# A nanobody against the nucleoid-associated protein Bind_0255

The target was Bind_0255, a nucleoid-associated protein from Beijerinckia indica subsp. indica, and the binder was a 124-residue nanobody.

Target sequence: MKDMMGLLKQAQAMQAKVQDMQAALEQITVEGHAGGGLVKITLTVKGQIRSVSIDPSLLKPEEKEIVEDLVALAYENARHQAEQIMEEKMREVTGGMQLPF

Starting nanobody: EVQLLESGGGEVQPGGSLRLSCAASGFTLSDYDMSWYRQAPGKQREWVSIILRSGILIYAESVKGRFTISRDNAKNTLYLQMSSLRAEDTAVYYCARISPKGKRPLGQEAADYWGQGTLVTVKP

Computed backbone of the complex, before any changes:
Amino acid sequence: MKDMMGLLKQAQAMQAKVQDMQAALEQITVEGHAGGGLVKITLTVKGQIRSVSIDPSLLKPEEKEIVEDLVALAYENARHQAEQIMEEKMREVTGGMQLPF
Amino acid sequence: EVQLLESGGGEVQPGGSLRLSCAASGFTLSDYDMSWYRQAPGKQREWVSIILRSGILIYAESVKGRFTISRDNAKNTLYLQMSSLRAEDTAVYYCARISPKGKRPLGQEAADYWGQGTLVTVKP
Repeated sequence: MKDMMGLLKQAQAMQAKVQDMQAALEQITVEGHAGGGLVKITLTVKGQIRSVSIDPSLLKPEEKEIVEDLVALAYENARHQAEQIMEEKMREVTGGMQLPF
Repeated sequence: EVQLLESGGGEVQPGGSLRLSCAASGFTLSDYDMSWYRQAPGKQREWVSIILRSGILIYAESVKGRFTISRDNAKNTLYLQMSSLRAEDTAVYYCARISPKGKRPLGQEAADYWGQGTLVTVKP
């Protein structure tokens, strides 16, 4: 009886922490850079794009392929940052417990 | 007939500086986007910096503020000035000419000609 109630309270506390984390994650953004800041992409930690910034010096037809490459690099930079934040937040919720998957 | 010949590599202490040169022959250097790449032992070749035909200079994030790419069109020579060198900068550095037909100009498959490379060793 006590052991089952204690397990239920722990599960409910964990669920509340996960809900708080999910709400917080919607407000967290990261900024990925490429080319020394010539291209910047802002993502939410969940991966939604909030903005893309391209330096006007790159906005010429002959620079199309460079711009495309820099956008990809900026996105990868932002994605890696978002993954690090997600990992940190999951550790905070689980108390450092590593999930088995 | 296109040739790229790097020079200027060597051993340096951490925090030191080196200038790499890439002498181009068989083409006019300013007609192409020109890049530096590097390959550390056991790693894939990675892009370091590019100078576009237009003169725009672009750097990998890992070298921004420490490396400066430039060219001397009269000498048909590309340069990489490296400063504040770190152990992780140890690599063979390659000069490359970027094909205007490539889709990924910063990827190593974009280059149509490579130099032989010059070794930079930063002592631990």

Residues are numbered sequentially along each chain, without an antibody numbering scheme. The site joined a glycine-rich turn and its flanks (target H33 to L38), a short helix carrying S57 and L58, and a stretch where acidic E63, E65 and D69 bordered nonpolar I66, L70 and L73.

At the start, the binder's CDR2 laid L52, I56 and I58 on the nonpolar surface, and framework residues E61 and K64 met the turn. In CDR3, R104, P105 and L106 gathered around target D69.

Every structure here, and every gain or loss in binding, was computed rather than measured. Each variant was compared with its parent, the best design up to that point.

## The CDR2 strand and the CDR3 loop

For I58T+Y59S+K103N, predicted binding went down. Binder I58 had rested against target G35, L38, I66 and L70, whereas Y59 and K103 only grazed the target. The variant could not be placed reliably. A smaller, polar threonine probably suited that nonpolar patch less well, although its effect was not isolated.

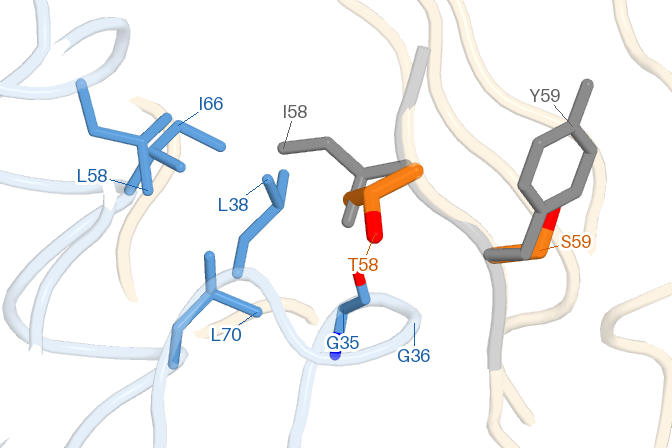
I58T+Y59S laid onto the parent's pose near target G35, L38, I66 and L70, with old side chains gray, new ones orange and target residues blue. Only one of the repeated predictions is pictured each time, with dashes for its possible hydrogen bonds; a bond that most other predictions lack is treated as absent in the text.

Following L106I, modelled binding was reduced. The binder's leucine had touched target I66, D69 and L70, with a backbone hydrogen bond to D69. No dependable pose emerged for the variant. Isoleucine is similarly nonpolar but branches nearer the backbone, which suggests that shape mattered. The starting design remained the parent.

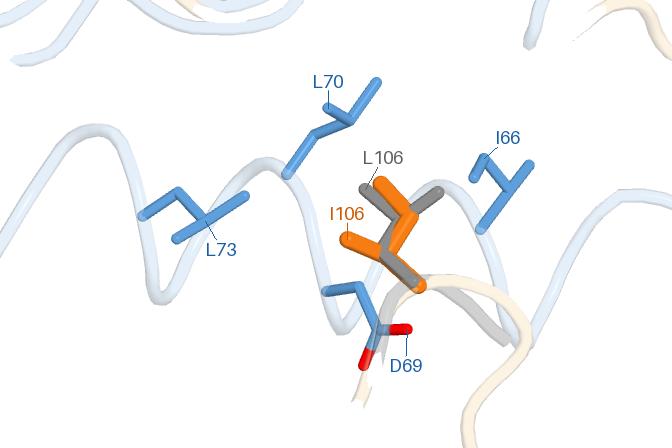
L106I beside target I66, D69, L70 and L73.

## The acidic patch and the rim of the site

In predicted binding, the D33K+R104H+Q108P variant was improved, and it became the parent. In CDR1, D33 had made no lasting contact, while K33 formed a salt bridge with target E63 and leaned on I66. Binder H104 replaced arginine's salt bridge to target D69 with a hydrogen bond, and position 108 still had no stable partner. Target E63 also gained contact with binder L52 and lost its hydrogen bond to S54. Reversing a negative charge beside an acidic surface plausibly helped, but the substitutions were not tested apart.

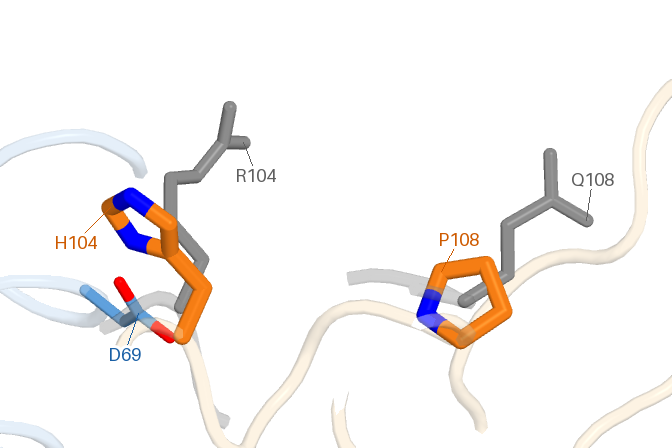
R104H+Q108P with target D69.

As a result of I56M, predicted affinity increased, and the methionine was carried forward. In the parent, binder I56 reached only target S57, whereas M56 also reached L38 and L58. The longer, flexible side chain seemed to span a gap to these leucines. Binder E61 also settled against target G36.

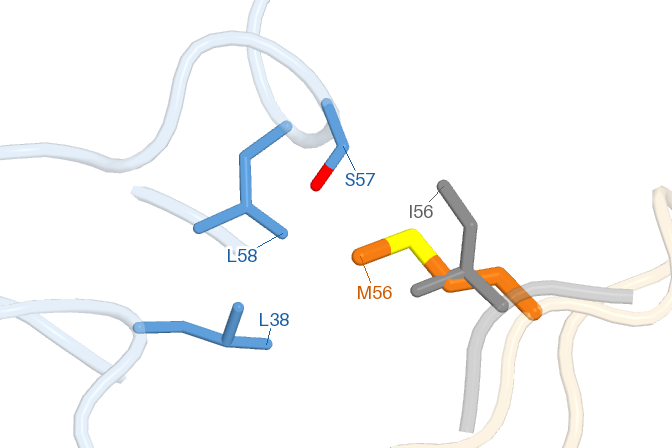
I56M with target L38, S57 and L58.

With L57P+G102A+G107A, computed binding went up, and all three joined the parent. The contacts did not explain it: binder position 57 still had no steady partner, and 102 and 107 still only brushed target E65 and D69, respectively. Adding proline and removing glycines restricts a backbone, so the loops may have been better preorganized.

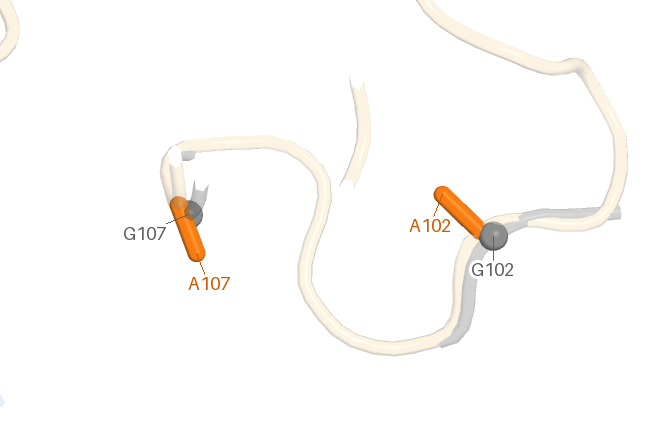
G102A+G107A, with no target residue near enough to draw.

## Binder position 58 and the contacts around target D69

Following I58H+Y59T+K103R, predicted binding was sharply reduced, and the parent was kept. Binder I58 had covered target G35, L38 and L70, Y59 had shared a backbone hydrogen bond with G36, and K103 had been peripheral. The variant had no reliable pose, but histidine's polar ring may have fitted poorly among the target's leucines.

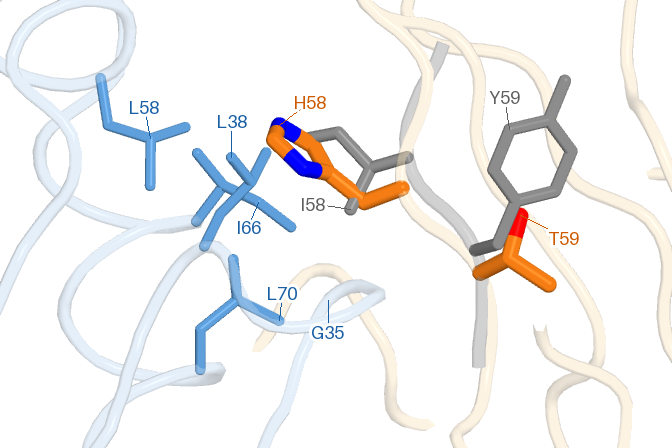
I58H+Y59T near target G35, L38, L58, I66 and L70.

In modelled binding, the I58L+K103G+H104R variant was severely impaired. Leucine at binder position 58 touched target L58 instead of G35, L38 and L70. Binder G103 stayed marginal, and R104 restored the salt bridge to target D69. That charge pair apparently could not offset the displaced packing or a loop loosened by glycine.

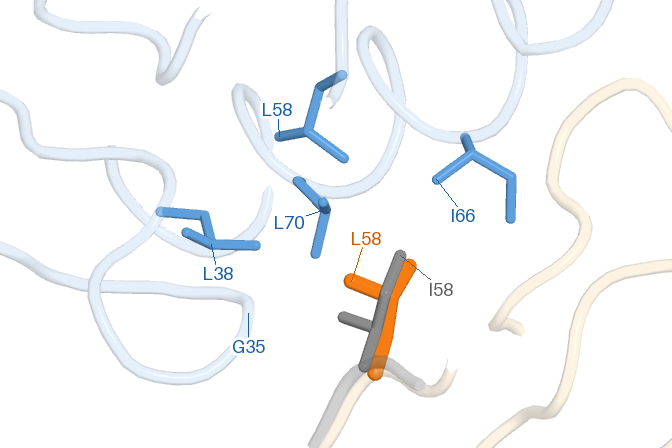
Binder I58L among target G35, L38, L58, I66 and L70.

As a result of I50L+H104N+P105W, expected affinity fell steeply, and no trustworthy pose was found. Binder I50 had skimmed target I66, H104 had hydrogen-bonded to D69, and P105 had sat against E65 and I66. Replacing compact proline with tryptophan could have crowded the helix and reshaped CDR3.

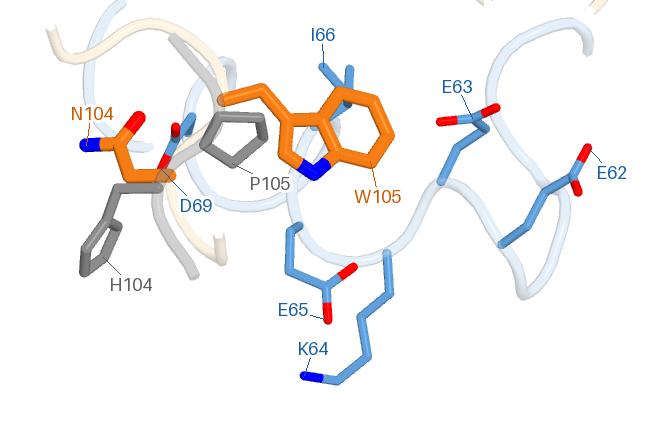
P105W+H104N laid onto the parent's pose near target E62 to I66 and D69.

For H104F alone, predicted binding went down. Phenylalanine lay against target D69 but could not make histidine's hydrogen bond. This isolated substitution suggested that the carboxylate was better served by a polar partner than by a nonpolar ring.

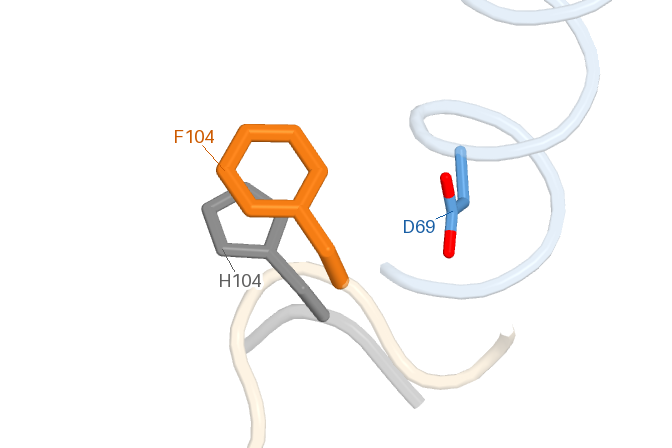
H104F beside target D69.

Following L52N+H104R+P105W, computed binding was greatly reduced, so the parent stood. Binder L52 had contacted target E63 and I66, with P105 also on I66 and H104 bonded to D69. The new contacts were uncertain, but disturbing the nonpolar cover of I66 from both loops was a plausible cause.

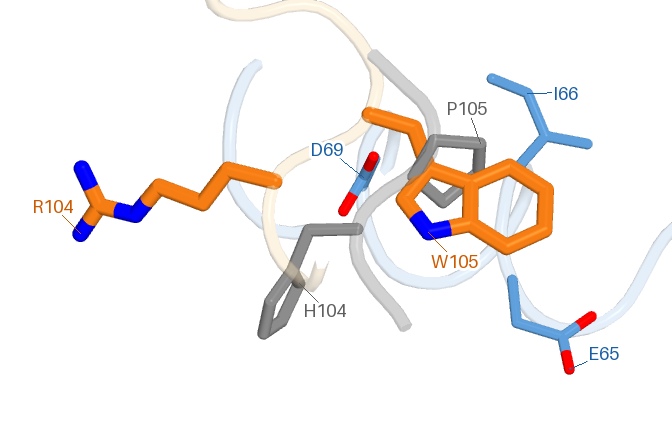
P105W+H104R with target E65, I66 and D69.

## The short helix and the surface around target I66

The M56I+K103G+H104R variant was strongly impaired in predicted binding. Binder I56 kept target S57 but lost L58, R104 only grazed D69, and G103 remained at the fringe. Binder L106 gained contact with target I66, evidently too little to compensate. Shorter reach at 56 and the lost hydrogen bond at 104 may both have contributed.

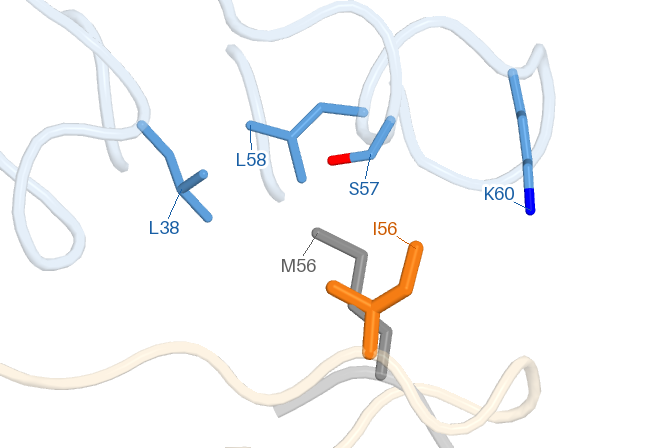
M56I near target L38, S57, L58 and K60.

As a result of L52Y+Y59N+P105D, modelled affinity decreased greatly. Binder L52 and P105 had flanked target I66, and the backbone of Y59 had bonded to G36. No credible pose showed what replaced them. Aspartate near target E65 and D69 would invite repulsion, and tyrosine may have been too large at 52.

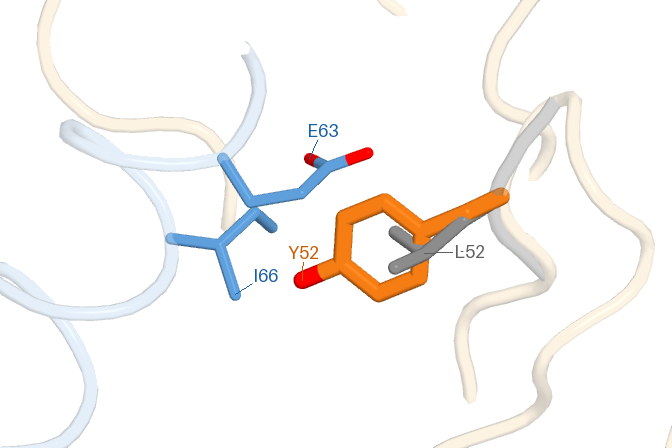
L52Y laid onto the parent's pose beside target E63 and I66.

With L52R+M56W+H104Y, predicted binding went far down. Larger side chains replaced those facing target E63 and I66, S57 and L58, and D69, respectively, and the binder could not be positioned with confidence. The combined bulk perhaps outweighed any attraction between the arginine and target E63.

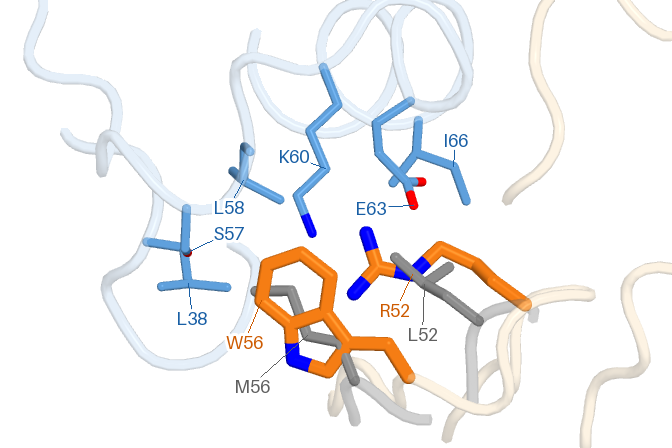
L52R+M56W near target L38, S57, L58, E63 and I66.

Following L52Y+I58V+P105N, expected binding was much reduced. The binder shifted: Y52 and N105 hydrogen-bonded to target D69, and V58 retained only L70. Binder K33 left target E63 and I66 for a salt bridge with E65, while M56 moved from S57 to I66. The new polar contacts appeared a poor exchange for the parent's packing.

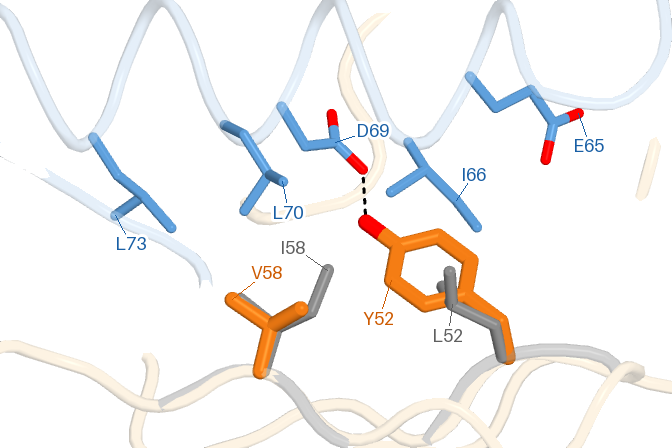
I58V+L52Y with the parent laid onto the new pose, near target E65, I66, D69, L70 and L73.

In computed binding, the K33N+I58V+P105T variant was heavily impaired, and the parent again stayed. Binder N33 lost lysine's hold on target E63 and I66, while V58 kept isoleucine's partners. T105 traded proline's packing for a backbone hydrogen bond to target D69. Elsewhere, binder L52 left E63, H104 lost its bond to D69, and L106 moved from L70 to I66. The lost salt bridge and rearranged CDR3 were both reasonable suspects.

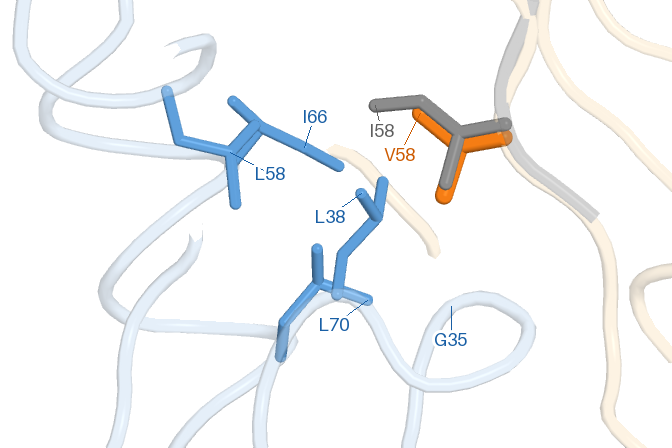
I58V among target G35, L38, L58, I66 and L70.

## The nonpolar side chains of CDR2 and CDR3

As a result of M56I alone, predicted affinity decreased. The binder kept target S57 but lost L58, mirroring the earlier gain from methionine. The drop was smaller than with M56I+K103G+H104R, implying that the CDR3 pair had carried its own cost.

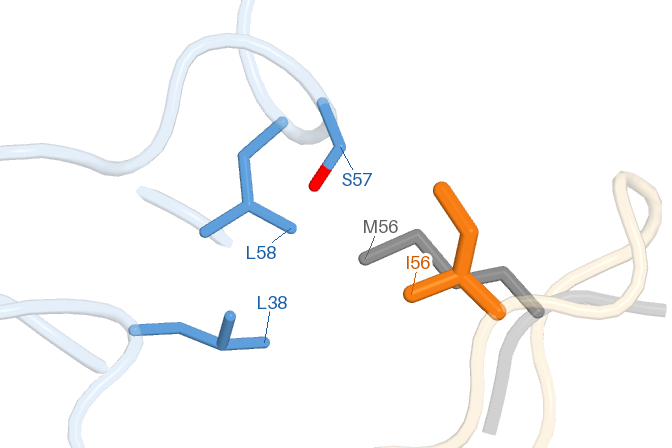
M56I with target L38, S57 and L58.

For I50L+Y59F+L106I, modelled binding went down. Binder L50 sat more firmly on target I66, F59 preserved the backbone bond to G36, and I106 kept leucine's contacts while adding L73. These contacts did not account for the loss, and touching more of the target was no guarantee of improvement.

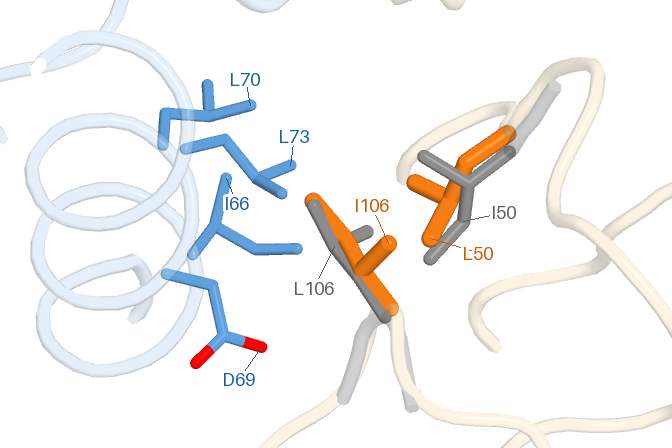
L106I+I50L near target I66, D69, L70 and L73.

Following I58N+H104N+P105N, predicted binding was sharply reduced, with no reliable pose. Polar amides replaced the binder's isoleucine on target G35, L38 and L70, its histidine at D69, and its proline on E65 and I66. Burying amides against nonpolar surface is costly, which may explain part of the decline.

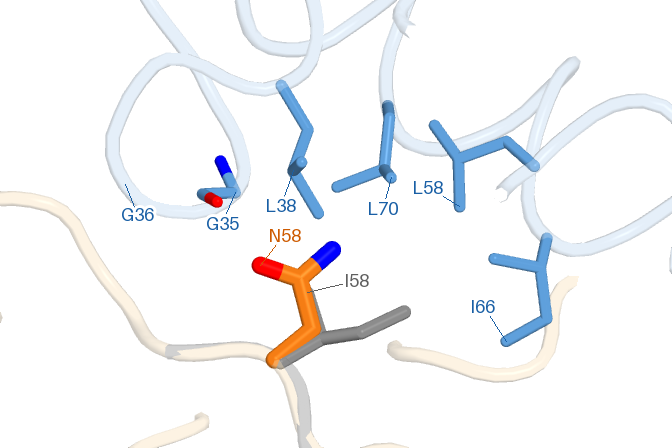
I58N laid onto the parent's pose near target G35, G36, L38, I66 and L70.

The L52I+K103V+L106I variant was impaired in expected binding and was not kept. Binder I52 retained target E63 but lost I66, V103 stayed peripheral, and I106 again added L73. Uncovering I66 may have hurt, although L106I had also been unfavorable alone.

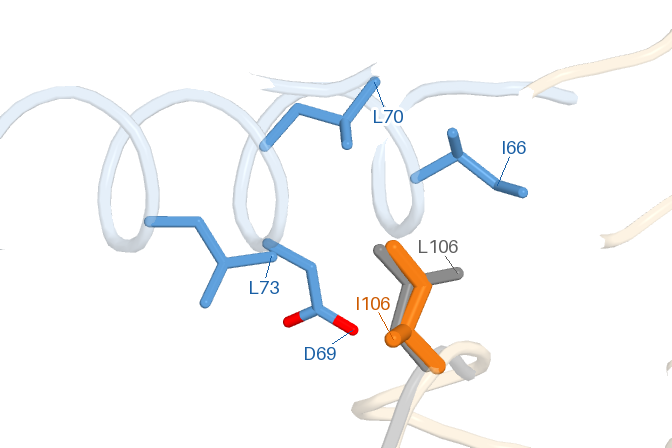
L106I with target I66, D69, L70 and L73.

## The interface as a whole

The best design combined D33K+I56M+L57P+G102A+R104H+G107A+Q108P. It was predicted to bind far better than the start, with moderate confidence in its modelled interface.

Final nanobody: EVQLLESGGGEVQPGGSLRLSCAASGFTLSDYKMSWYRQAPGKQREWVSIILRSGMPIYAESVKGRFTISRDNAKNTLYLQMSSLRAEDTAVYYCARISPKAKHPLAPEAADYWGQGTLVTVKP

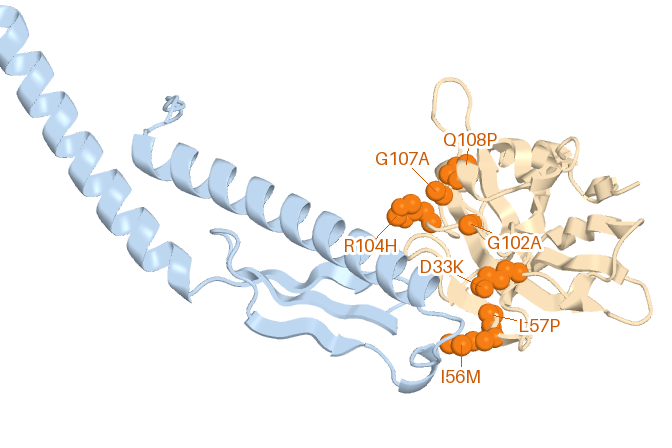
The final complex, with the target pale blue, the binder pale orange and side chains that differ from the start as orange spheres.

The predictions favored a closely fitted nonpolar center on the binder: leucine at 52 against target I66, flexible methionine at 56 reaching L58, isoleucine at 58 over L38 and L70, compact proline at 105 on E65 and I66, and leucine at 106 on D69 and L70. Around it, they favored a positive lysine at 33 facing target E63 and a hydrogen-bonding histidine at 104 facing D69. The backbone-restricting P57, A102 and A107 were favored as a group. The target's glycine-rich turn was held by the backbone of binder Y59 and by framework E61 and K64, the latter two never varied.

The predictions argued against isoleucine at binder positions 56 or 106 and phenylalanine at 104, each tested alone. With less certainty, because the substitutions came in combinations, they also disfavored polar or reshaped side chains at 52 and 58, any tested replacement of Y59, K103 or P105, and a return to arginine at 104.